Target, a LITAF domain-containing protein from Saprolegniaceae: MYRNWTVFCNGCKTKLVDYGKRGSGTSSLVKLLPERILKSYFPPSAPMGTCPHCANVFARPMLYKGQPAWKLMTQKIFVKK

Starting antibody Fv: VH: QVQLVQSGAEVKKPGSSVKVSCKASGGFYRAKSLSWVRQAPGQGLEWMGWIFPVIGLTNYAQKFQGRVIITADESSNTAYMELNSLKSEDTAVYYCAKYLVEEDDNGDPVVTFAFDIWGQGTMVTVSS VL: DIVLTQTPLSLPVSLGDQASISCRSSQSLVDSEGNNQLHWYLQKPGQSPKLLIYKASNRFSGVPDRFSGSGSGTDFTLKISRVEAEDLGVYFCSQGLSYKTITFGAGTKLELK

Modelled complex:
């Protein structure tokens, strides 16, 4: 089962990404995996992890089982279904 | 099912550039990650780099850093590989290929850097 | 870079023979999850490579069970229990331990005697 969640900047309320979340067991989103990012609202070349509108830092680079990912600072974002 | 369909063969002069396209077609597919791999006649396989198109993230093999540009047009599900300053040793078949994606126990996608779908290949010949 | 050395480079067989191909890595291919990131492909003349085995021993969908992969760390083997005509071609091992570099062995040509 596959859910489409929209991730927003908590500072300026702008959209950041649309993210595919699997299953219903997880109540919070803690990381972004590139394979689950369905849409990016970032300008071209803007780095993932900093809001391109207000510069709020909402995630840091990480590795997840050998692949690139971003660890979310969950207090810096909110999610809508 | 997803298919990777590449642009046609090209003949180029030394010093010029080539841009090869790779379109994902068949079934519903938004390009997630693609690699480019080349094979000179009678030779082995050589990885050139990859792209995650939705976020524009790229990584290039050191040998090609500064000469290769991998881009994507998400709206058309097409990736591109441009190789500049061509030499005769760049004569090769160029492939695009997709990584195997599985899920872990948490349902998270895990990429295995093994290529489960390959394009048909594009022959690029560099000669004077 | 991680170097993969395949042996033999040419393997002449008769149909029905068992065939064995070796791939040796200059470094351990065990990732942080304990998986061996070594993969095998077959390339037939005029065709793109096709995935046979991933993570040392997992048979890819549609690959006949006469193909098996084994090994760990630095030493890996692909076996074909009974070679058929459709198995002829060039076999490559590859490694993908890090997303930053992917390398291939030089290939092993499986051909009729």
């Amino acid at each position: 089962m596959y859910r489409n969640w929209t991730v927003f900047c908590n500072g300026c309320k702008t959209k950041l990404v649309d993210y595919g979340k699997r299953g219903s067991g997880t109540s919070s989103l803690v990381k972004l995996l590139p394979e689950r990012i369905l849409k990016s609202y970032f300008p071209p070349s803007a780095p993932m992890g900093t809001c391109p509108h207000c510069a709020n830092v909402f995630a840091r680079p990480m590795l997840y089982k050998g692949q690139p990912a971003w660890k979310l600072m969950t207090q810096k974002i909110f999610v809508k279904k | 099912q997803v298919q990777l369909v590449q642009s046609g063969a090209e003949v180029k002069k030394p010093g010029s550039s080539v841009k090869v396209s790779c379109k994902a077609s068949g079934g519903f597919y938004r390009a997630k990650s693609l690699s480019w791999v080349r094979q000179a006649p009678g030779q082995g396989l050589e990885w050139m780099g990859w792209i995650f198109p939705v976020i524009g993230l790229t990584n290039y093999a050191q040998k090609f850093q500064g000469r290769v540009i991998i881009t994507a047009d998400e709206s058309s599900n097409t990736a591109y590989m441009e190789l500049n300053s061509l030499k005769s040793e760049d004569t090769a078949v160029y492939y695009c290929a997709k990584y195997l994606v599985e899920e872990d126990d948490n349902g998270d996608p895990v990429v295995t850097f093994a290529f489960d779908i390959w394009g048909q290949g594009t022959m690029v010949t560099v000669s004077s | 870079d991680i170097v993969l050395t395949q042996t033999p480079l040419s393997l002449p067989v008769s149909l029905g023979d068992q065939a064995s191909i070796s791939c040796r890595s200059s470094q351990s291919l065990v990732d942080s999850e304990g998986n061996n990131q070594l993969h095998w492909y077959l390339q037939k003349p005029g065709q793109s490579p096709k995935l046979l085995i991933y993570k040392a021993s997992n048979r890819f969908s549609g690959v006949p069970d006469r193909f098996s992969g084994s090994g760990s760390g630095t030493d890996f083997t692909l076996k074909i229990s009974r070679v058929e005509a459709e198995d002829l071609g060039v076999y490559f091992c590859s490694q993908g331990l890090s997303y930053k570099t992917i390398t291939f062995g030089a290939g092993t040509k499986l051909e009729l005697k």

The site comprises a short target helix, P34 to R36, and nearby strands and loops. It offers positive charges at R22, K31, R36 and K65, and nonpolar surface at L33, I37, P68 and W70. The heavy chain makes most of the contacts, while light-chain E33 rests against target K65 and light-chain Y99 against target L63 and P68.

All structures and binding effects here are computed, and none has been tested experimentally. Numbering is sequential along each chain. Every replacement is in the heavy chain, and each variant is compared with the reference, the best design so far.

The first variant is T58->P/N106->D/V111->T. Heavy-chain T58 has no steady contact, N106 grazes target Y64, and V111 packs against target E35 and Q67. The substitutions reduce predicted affinity. The variant has no reliable modeled pose, so the cause is uncertain, though proline may strain CDR-H2 and threonine may weaken the packing at 111.

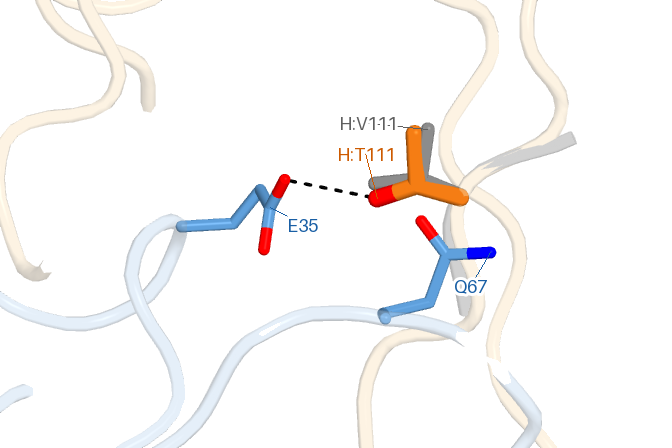
Heavy-chain V111->T near target E35 and Q67, with the old side chain gray, the new one orange and target residues blue. Throughout, dashed lines are the polar contacts of just the one model drawn; the description keeps to bonds found in a majority of the models.

In F52->L/D108->W, heavy-chain F52 starts against target P34 and E35. D108, in CDR-H3, forms a salt bridge with target K31, hydrogen-bonds to Y64 and packs against L33 and Y64. Taken together, the replacements appear to strongly disfavor binding in the model. No dependable pose emerges. Tryptophan cannot keep the salt bridge, and leucine may cover the helix less well.

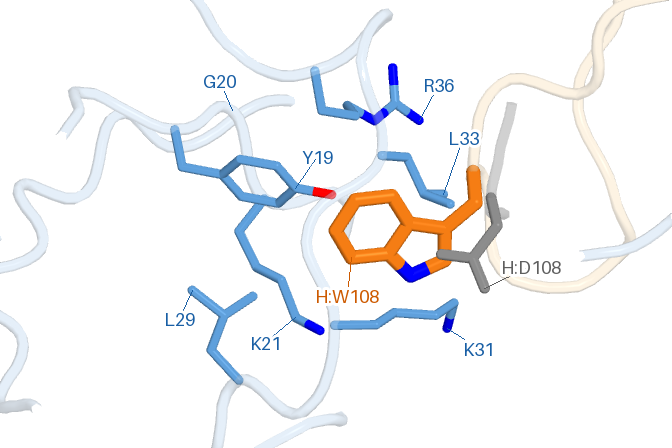
Heavy-chain D108->W, overlaid on the earlier pose, near target K31, L33 and R36.

S33->Y/I55->E/D104->S alters all three heavy-chain CDRs. S33 hydrogen-bonds to target E35, I55 lies against target I37 and W70, and D104 bonds to target Y64 and pairs with K65. Introduce these and what you get is a steep decline in predicted binding. The new contacts cannot be placed, but lost polar bonds and a charge beside nonpolar surface are plausible costs.

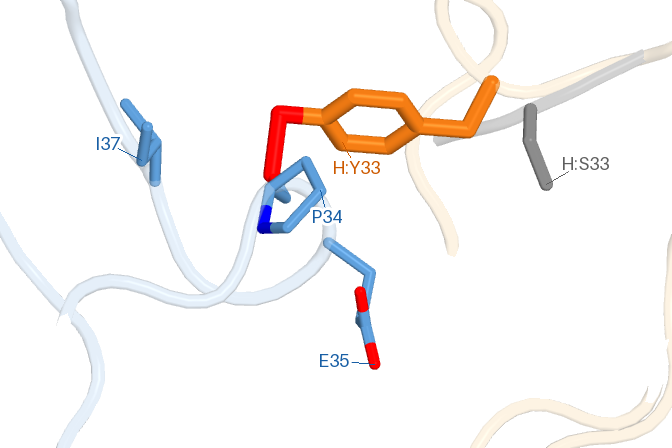
Heavy-chain S33->Y near target P34, E35 and I37.

With K32->F/E103->I/V111->L, the outgoing K32 and V111 both touch target E35, V111 also meets target Q67, and E103 forms salt bridges with target R22 and R36. The prediction classifies this variant as affinity-reducing. Its pose is uncertain, although removing the acid would presumably leave both arginines without their partner.

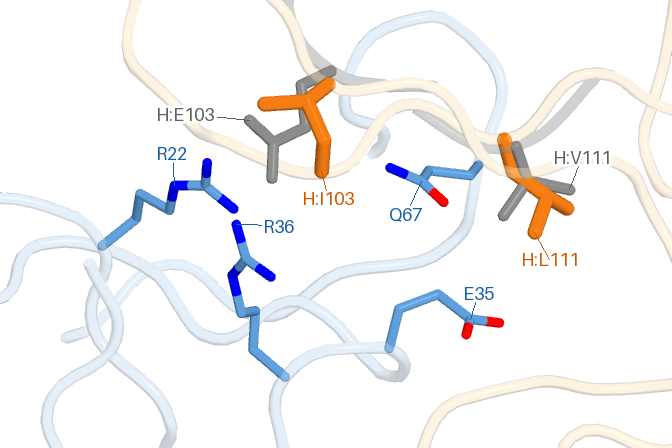
Heavy-chain V111->L/E103->I, overlaid on the earlier pose, with target R22, E35, R36 and Q67.

V54->T/G107->D changes a CDR-H2 valine lying against target I37 and K39, and a CDR-H3 glycine whose backbone bonds to target R36. If we introduce the pair, we see roughly steady predicted binding, and the reference stays. T54 keeps its packing and adds a hydrogen bond to the target I37 backbone. D107 keeps the backbone bond and reaches target R22, while heavy-chain F52 gains target P68. Both replacements seem tolerated, but the added contacts bring no clear benefit.

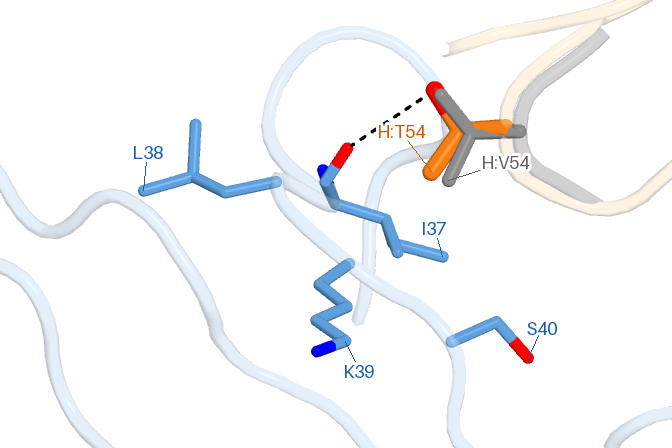
Heavy-chain V54->T beside target I37, L38, K39 and S40.

R30->K/V54->T/L57->N/D108->T combines that threonine with a change to the aspartate paired with target K31. R30 only brushes target L38, as L57 does target P68 and W70. This entry is a large predicted regression from the reference, and its placement is unresolved. Since T54 is tolerated in the preceding variant, suspicion falls on the other replacements, particularly the loss of charge at 108.

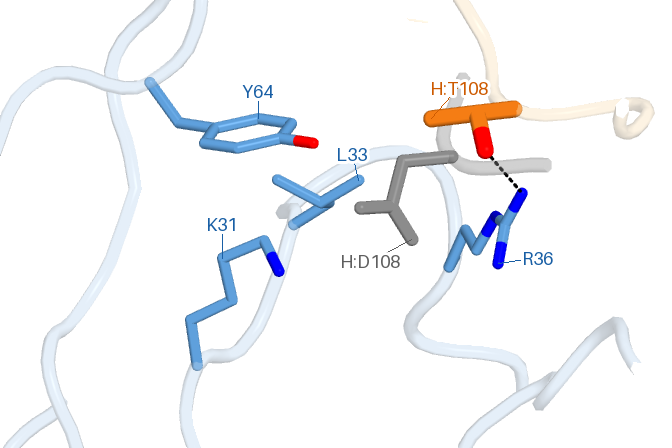
Heavy-chain D108->T among target K31, L33, R36 and Y64.

F52->S/V111->L changes two heavy-chain residues that meet the target helix at E35. The substitutions lower predicted affinity and leave no trustworthy pose. Serine probably gives up the broad contact of the aromatic ring, though leucine at 111 may also fit poorly.

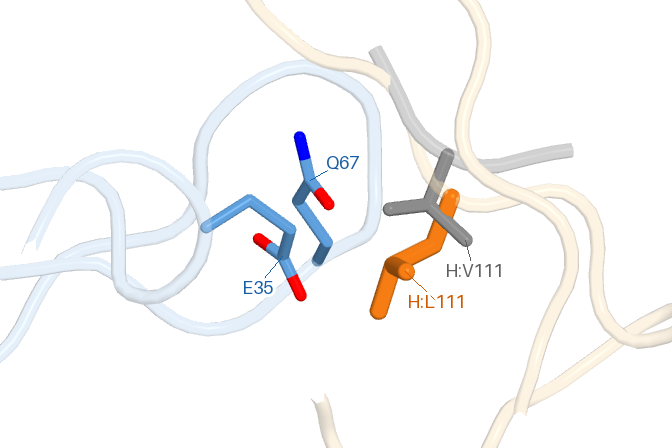
Heavy-chain V111->L beside target E35 and Q67.

In D108->G/V110->I, the aspartate engages target K31, L33 and Y64, and the valine leans on target K65. Taken as a pair, the replacements appear to disfavor binding in the model. The contacts are undetermined, but glycine removes the charged side chain and may also make CDR-H3 more flexible.

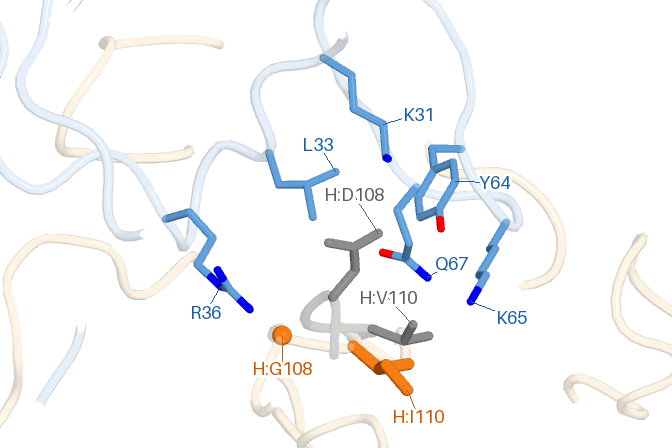
Heavy-chain D108->G/V110->I with target K31, L33, Y64 and K65.

W50->L/F52->L/N106->Y/D108->N involves two glancing contacts, W50 with target P68 and N106 with target Y64, along with the helix packing of F52 and the salt bridge of D108. Make these replacements and the result is a decline in predicted binding, without a settled pose. Asparagine preserves the size of aspartate but not its charge, which may matter, although the other changes cloud the comparison.

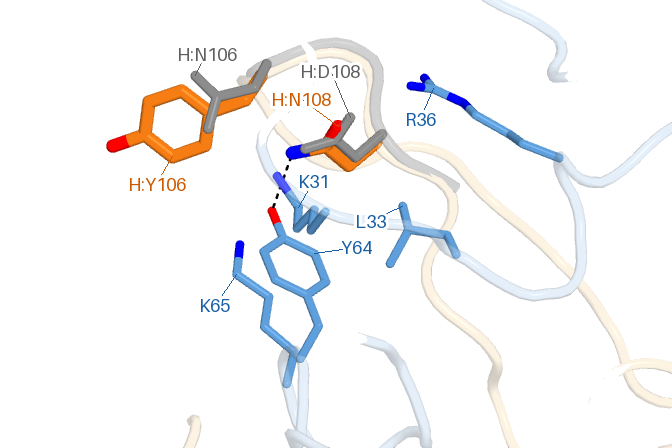
Heavy-chain D108->N/N106->Y near target K31, R36, Y64 and K65.

L57->Y/F113->P acts at the margins, where L57 skims target P68 and W70 and F113 skims target G66. If we introduce both, we expect looser binding. No reliable pose results, and such faint original contacts explain little. Proline may distort CDR-H3, or tyrosine may crowd its surroundings.

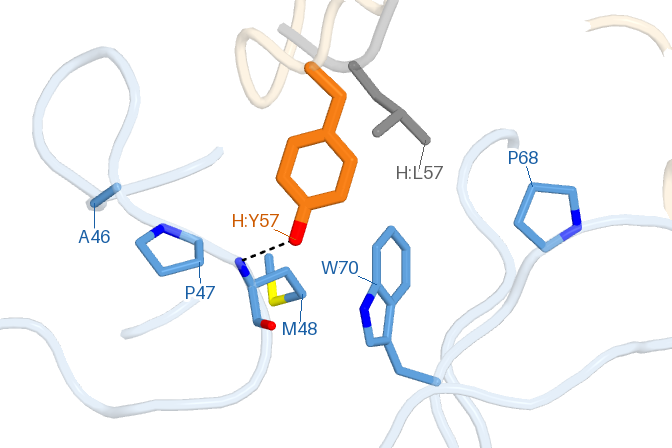
Heavy-chain L57->Y near target M48, P68 and W70.

G107->D/F113->W revisits the glycine bonded to target R36 and the phenylalanine near target G66. This entry is a predicted improvement and becomes the reference. D107 retains the backbone bond, and W113 lightly touches target G66 and Q67, so the contacts hardly explain the gain. Because G107->D also occurs in a neutral pair, the larger ring is a reasonable candidate, but it is not tested alone.

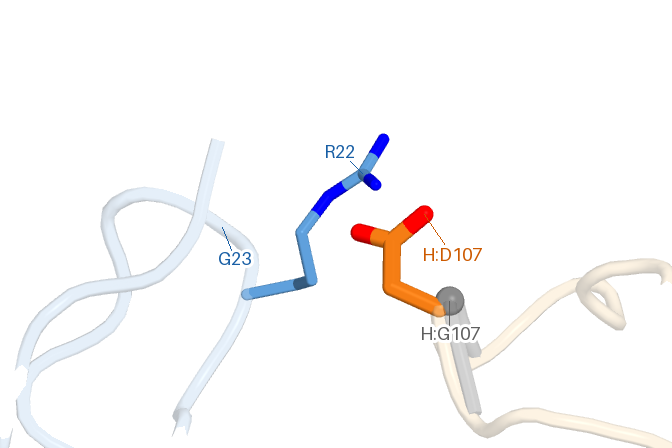
Heavy-chain G107->D beside target R22 and G23.

On that reference, E103->Y/D108->M replaces the acid paired with target R22 and R36 and the one paired with target K31. The substitutions sharply reduce predicted affinity. The variant cannot be placed with confidence, and the likeliest reason is that neither new side chain can form a salt bridge.

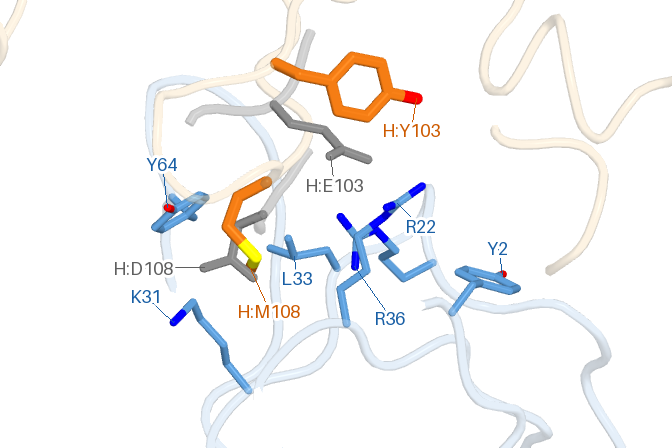
Heavy-chain D108->M/E103->Y with target R22, K31, R36 and Y64.

In Y29->S/V54->T/I55->V/Y99->L, neither heavy-chain tyrosine has a lasting target contact. V54 lies against target I37 and K39, and I55 against target I37 and W70. Taken as a set, the replacements appear to favor binding in the model, and all are carried forward. T54 keeps both neighbors, while V55 keeps only I37. Heavy-chain W50 now packs against target P68 and D107 against target R22, as V111 eases away from target E35. The loops may be settling differently, but no single replacement can take the credit.

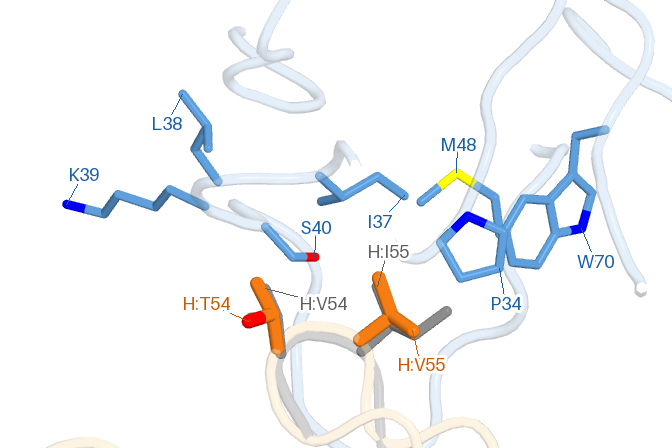
Heavy-chain V54->T/I55->V near target P34, I37, K39 and W70.

D107->E/V110->E/V111->N/W113->H lies wholly in CDR-H3. In the current reference, D107 contacts target R22 and R36, V110 meets target K65, V111 grazes target E35 and Q67, and W113 packs against target Q67 and P68. Introduce these and what you get is a large drop in predicted binding. The pose is unresolved, but making three nonpolar positions more polar plausibly undermines the packing of the loop.

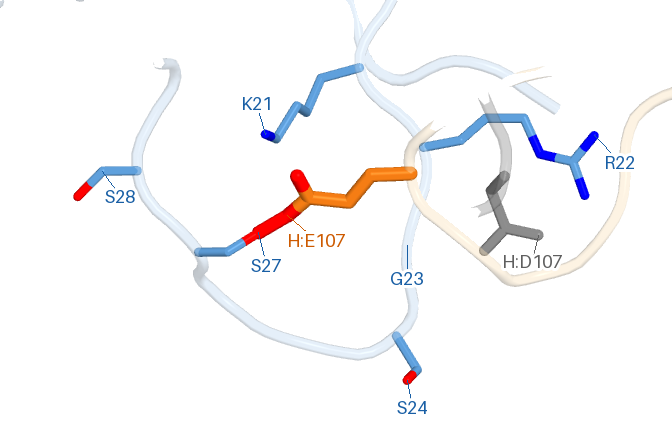
Heavy-chain D107->E near target K21, R22, G23 and S24.

T54->S/E103->R/D107->H changes the threonine against target I37 and K39 and both acids facing target R22 and R36. The computed classification is strongly affinity-reducing. Without a dependable pose the reason is an inference, but an arginine at 103 would bring positive charge toward two target arginines just as the neighboring acid disappears.

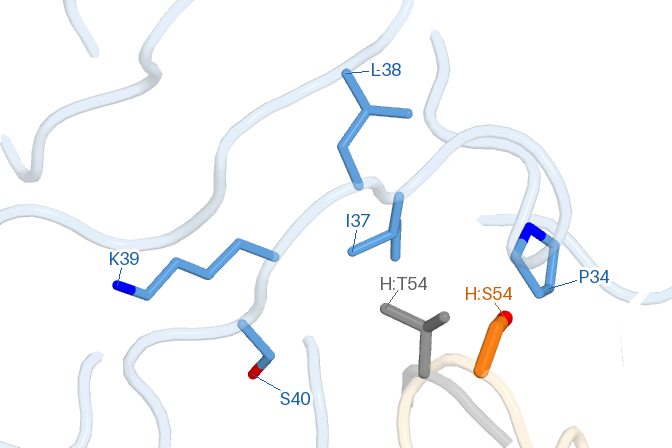
Heavy-chain T54->S beside target P34, I37 and K39.

E103->F/D108->S again changes the salt-bridge partners of target R22, R36 and K31. If we introduce the pair, we see much looser predicted binding, with no clear pose. Small polar serine now joins bulkier residues among the losing choices at 108, suggesting that charge matters more than size, although E103 is lost here too.

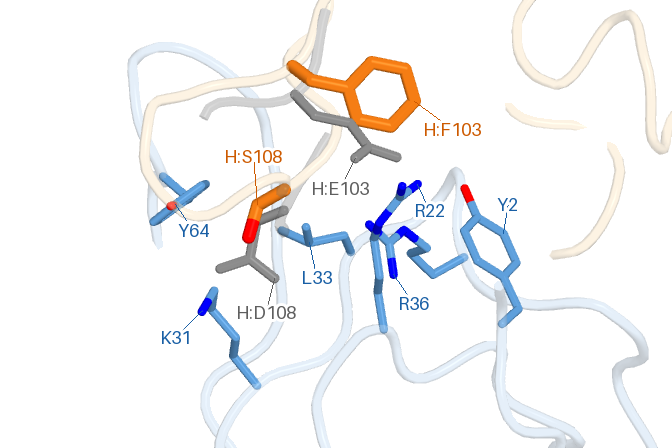
Heavy-chain D108->S/E103->F with target R22, K31, R36 and Y64.

In R30->G/D107->E/T112->I, neither R30 nor T112 holds a steady contact, while D107 lies against target R22 and bonds through its backbone to target R36. This entry is a predicted improvement on the reference and replaces it. E107 keeps both contacts and adds a hydrogen bond to target S24, probably through its longer reach. The other two positions still make no steady contact but could influence loop shape. The earlier loss with D107->E therefore more likely reflects its companions at 110, 111 and 113.

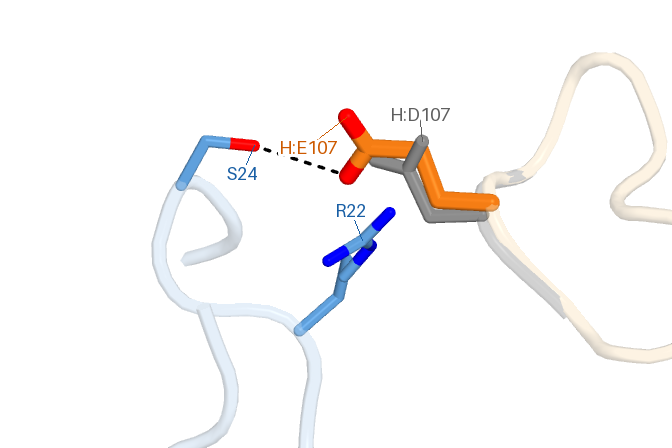
Heavy-chain D107->E beside target R22 and S24.

That last variant is the best design overall, with predicted binding far better than the start, although confidence in its modeled interface is only moderate. It carries heavy-chain Y29->S/R30->G/V54->T/I55->V/Y99->L/G107->E/T112->I/F113->W and an unchanged light chain.

Final design: VH: QVQLVQSGAEVKKPGSSVKVSCKASGGFSGAKSLSWVRQAPGQGLEWMGWIFPTVGLTNYAQKFQGRVIITADESSNTAYMELNSLKSEDTAVYYCAKLLVEEDDNEDPVVIWAFDIWGQGTMVTVSS VL: DIVLTQTPLSLPVSLGDQASISCRSSQSLVDSEGNNQLHWYLQKPGQSPKLLIYKASNRFSGVPDRFSGSGSGTDFTLKISRVEAEDLGVYFCSQGLSYKTITFGAGTKLELK

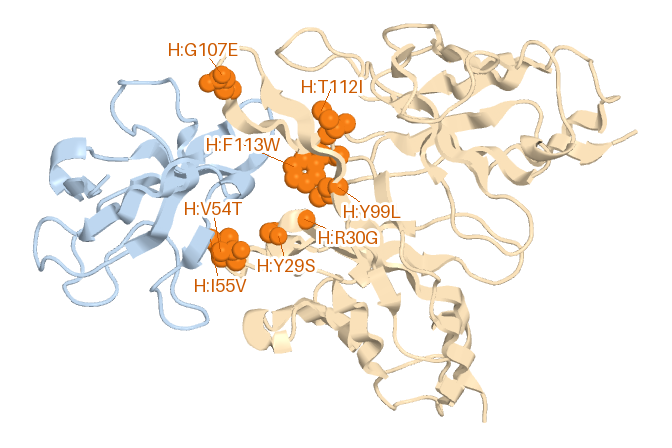
The whole final complex, with the target pale blue, the binder pale orange and side chains that differ from the start as orange spheres.

The predictions favor an acidic CDR-H3 facing the basic residues of this target: heavy-chain E103 for target R22 and R36, D108 for target K31 and Y64, and D104 for target K65 and Y64. Position 107 accepts either acid while keeping its backbone bond, and glutamate also reaches target S24.

Around those charges, the models favor mostly nonpolar packing. Heavy-chain F52, V101 and P109 cover the target helix, where small S33 bonds to target E35. V110 and V111 meet target K65 and Q67, and W50, L57, W113 and light-chain Y99 gather around target P68. Compact, branched side chains at heavy-chain 54 and 55 suit target I37.

The predictions argue against removing or reversing the charge at heavy-chain 103, removing it at 108, giving up the ring at 52, making the 110, 111 and 113 group polar, or adding proline at 58 or 113. Every variant combines replacements, so these preferences are better supported as a pattern than at any single position.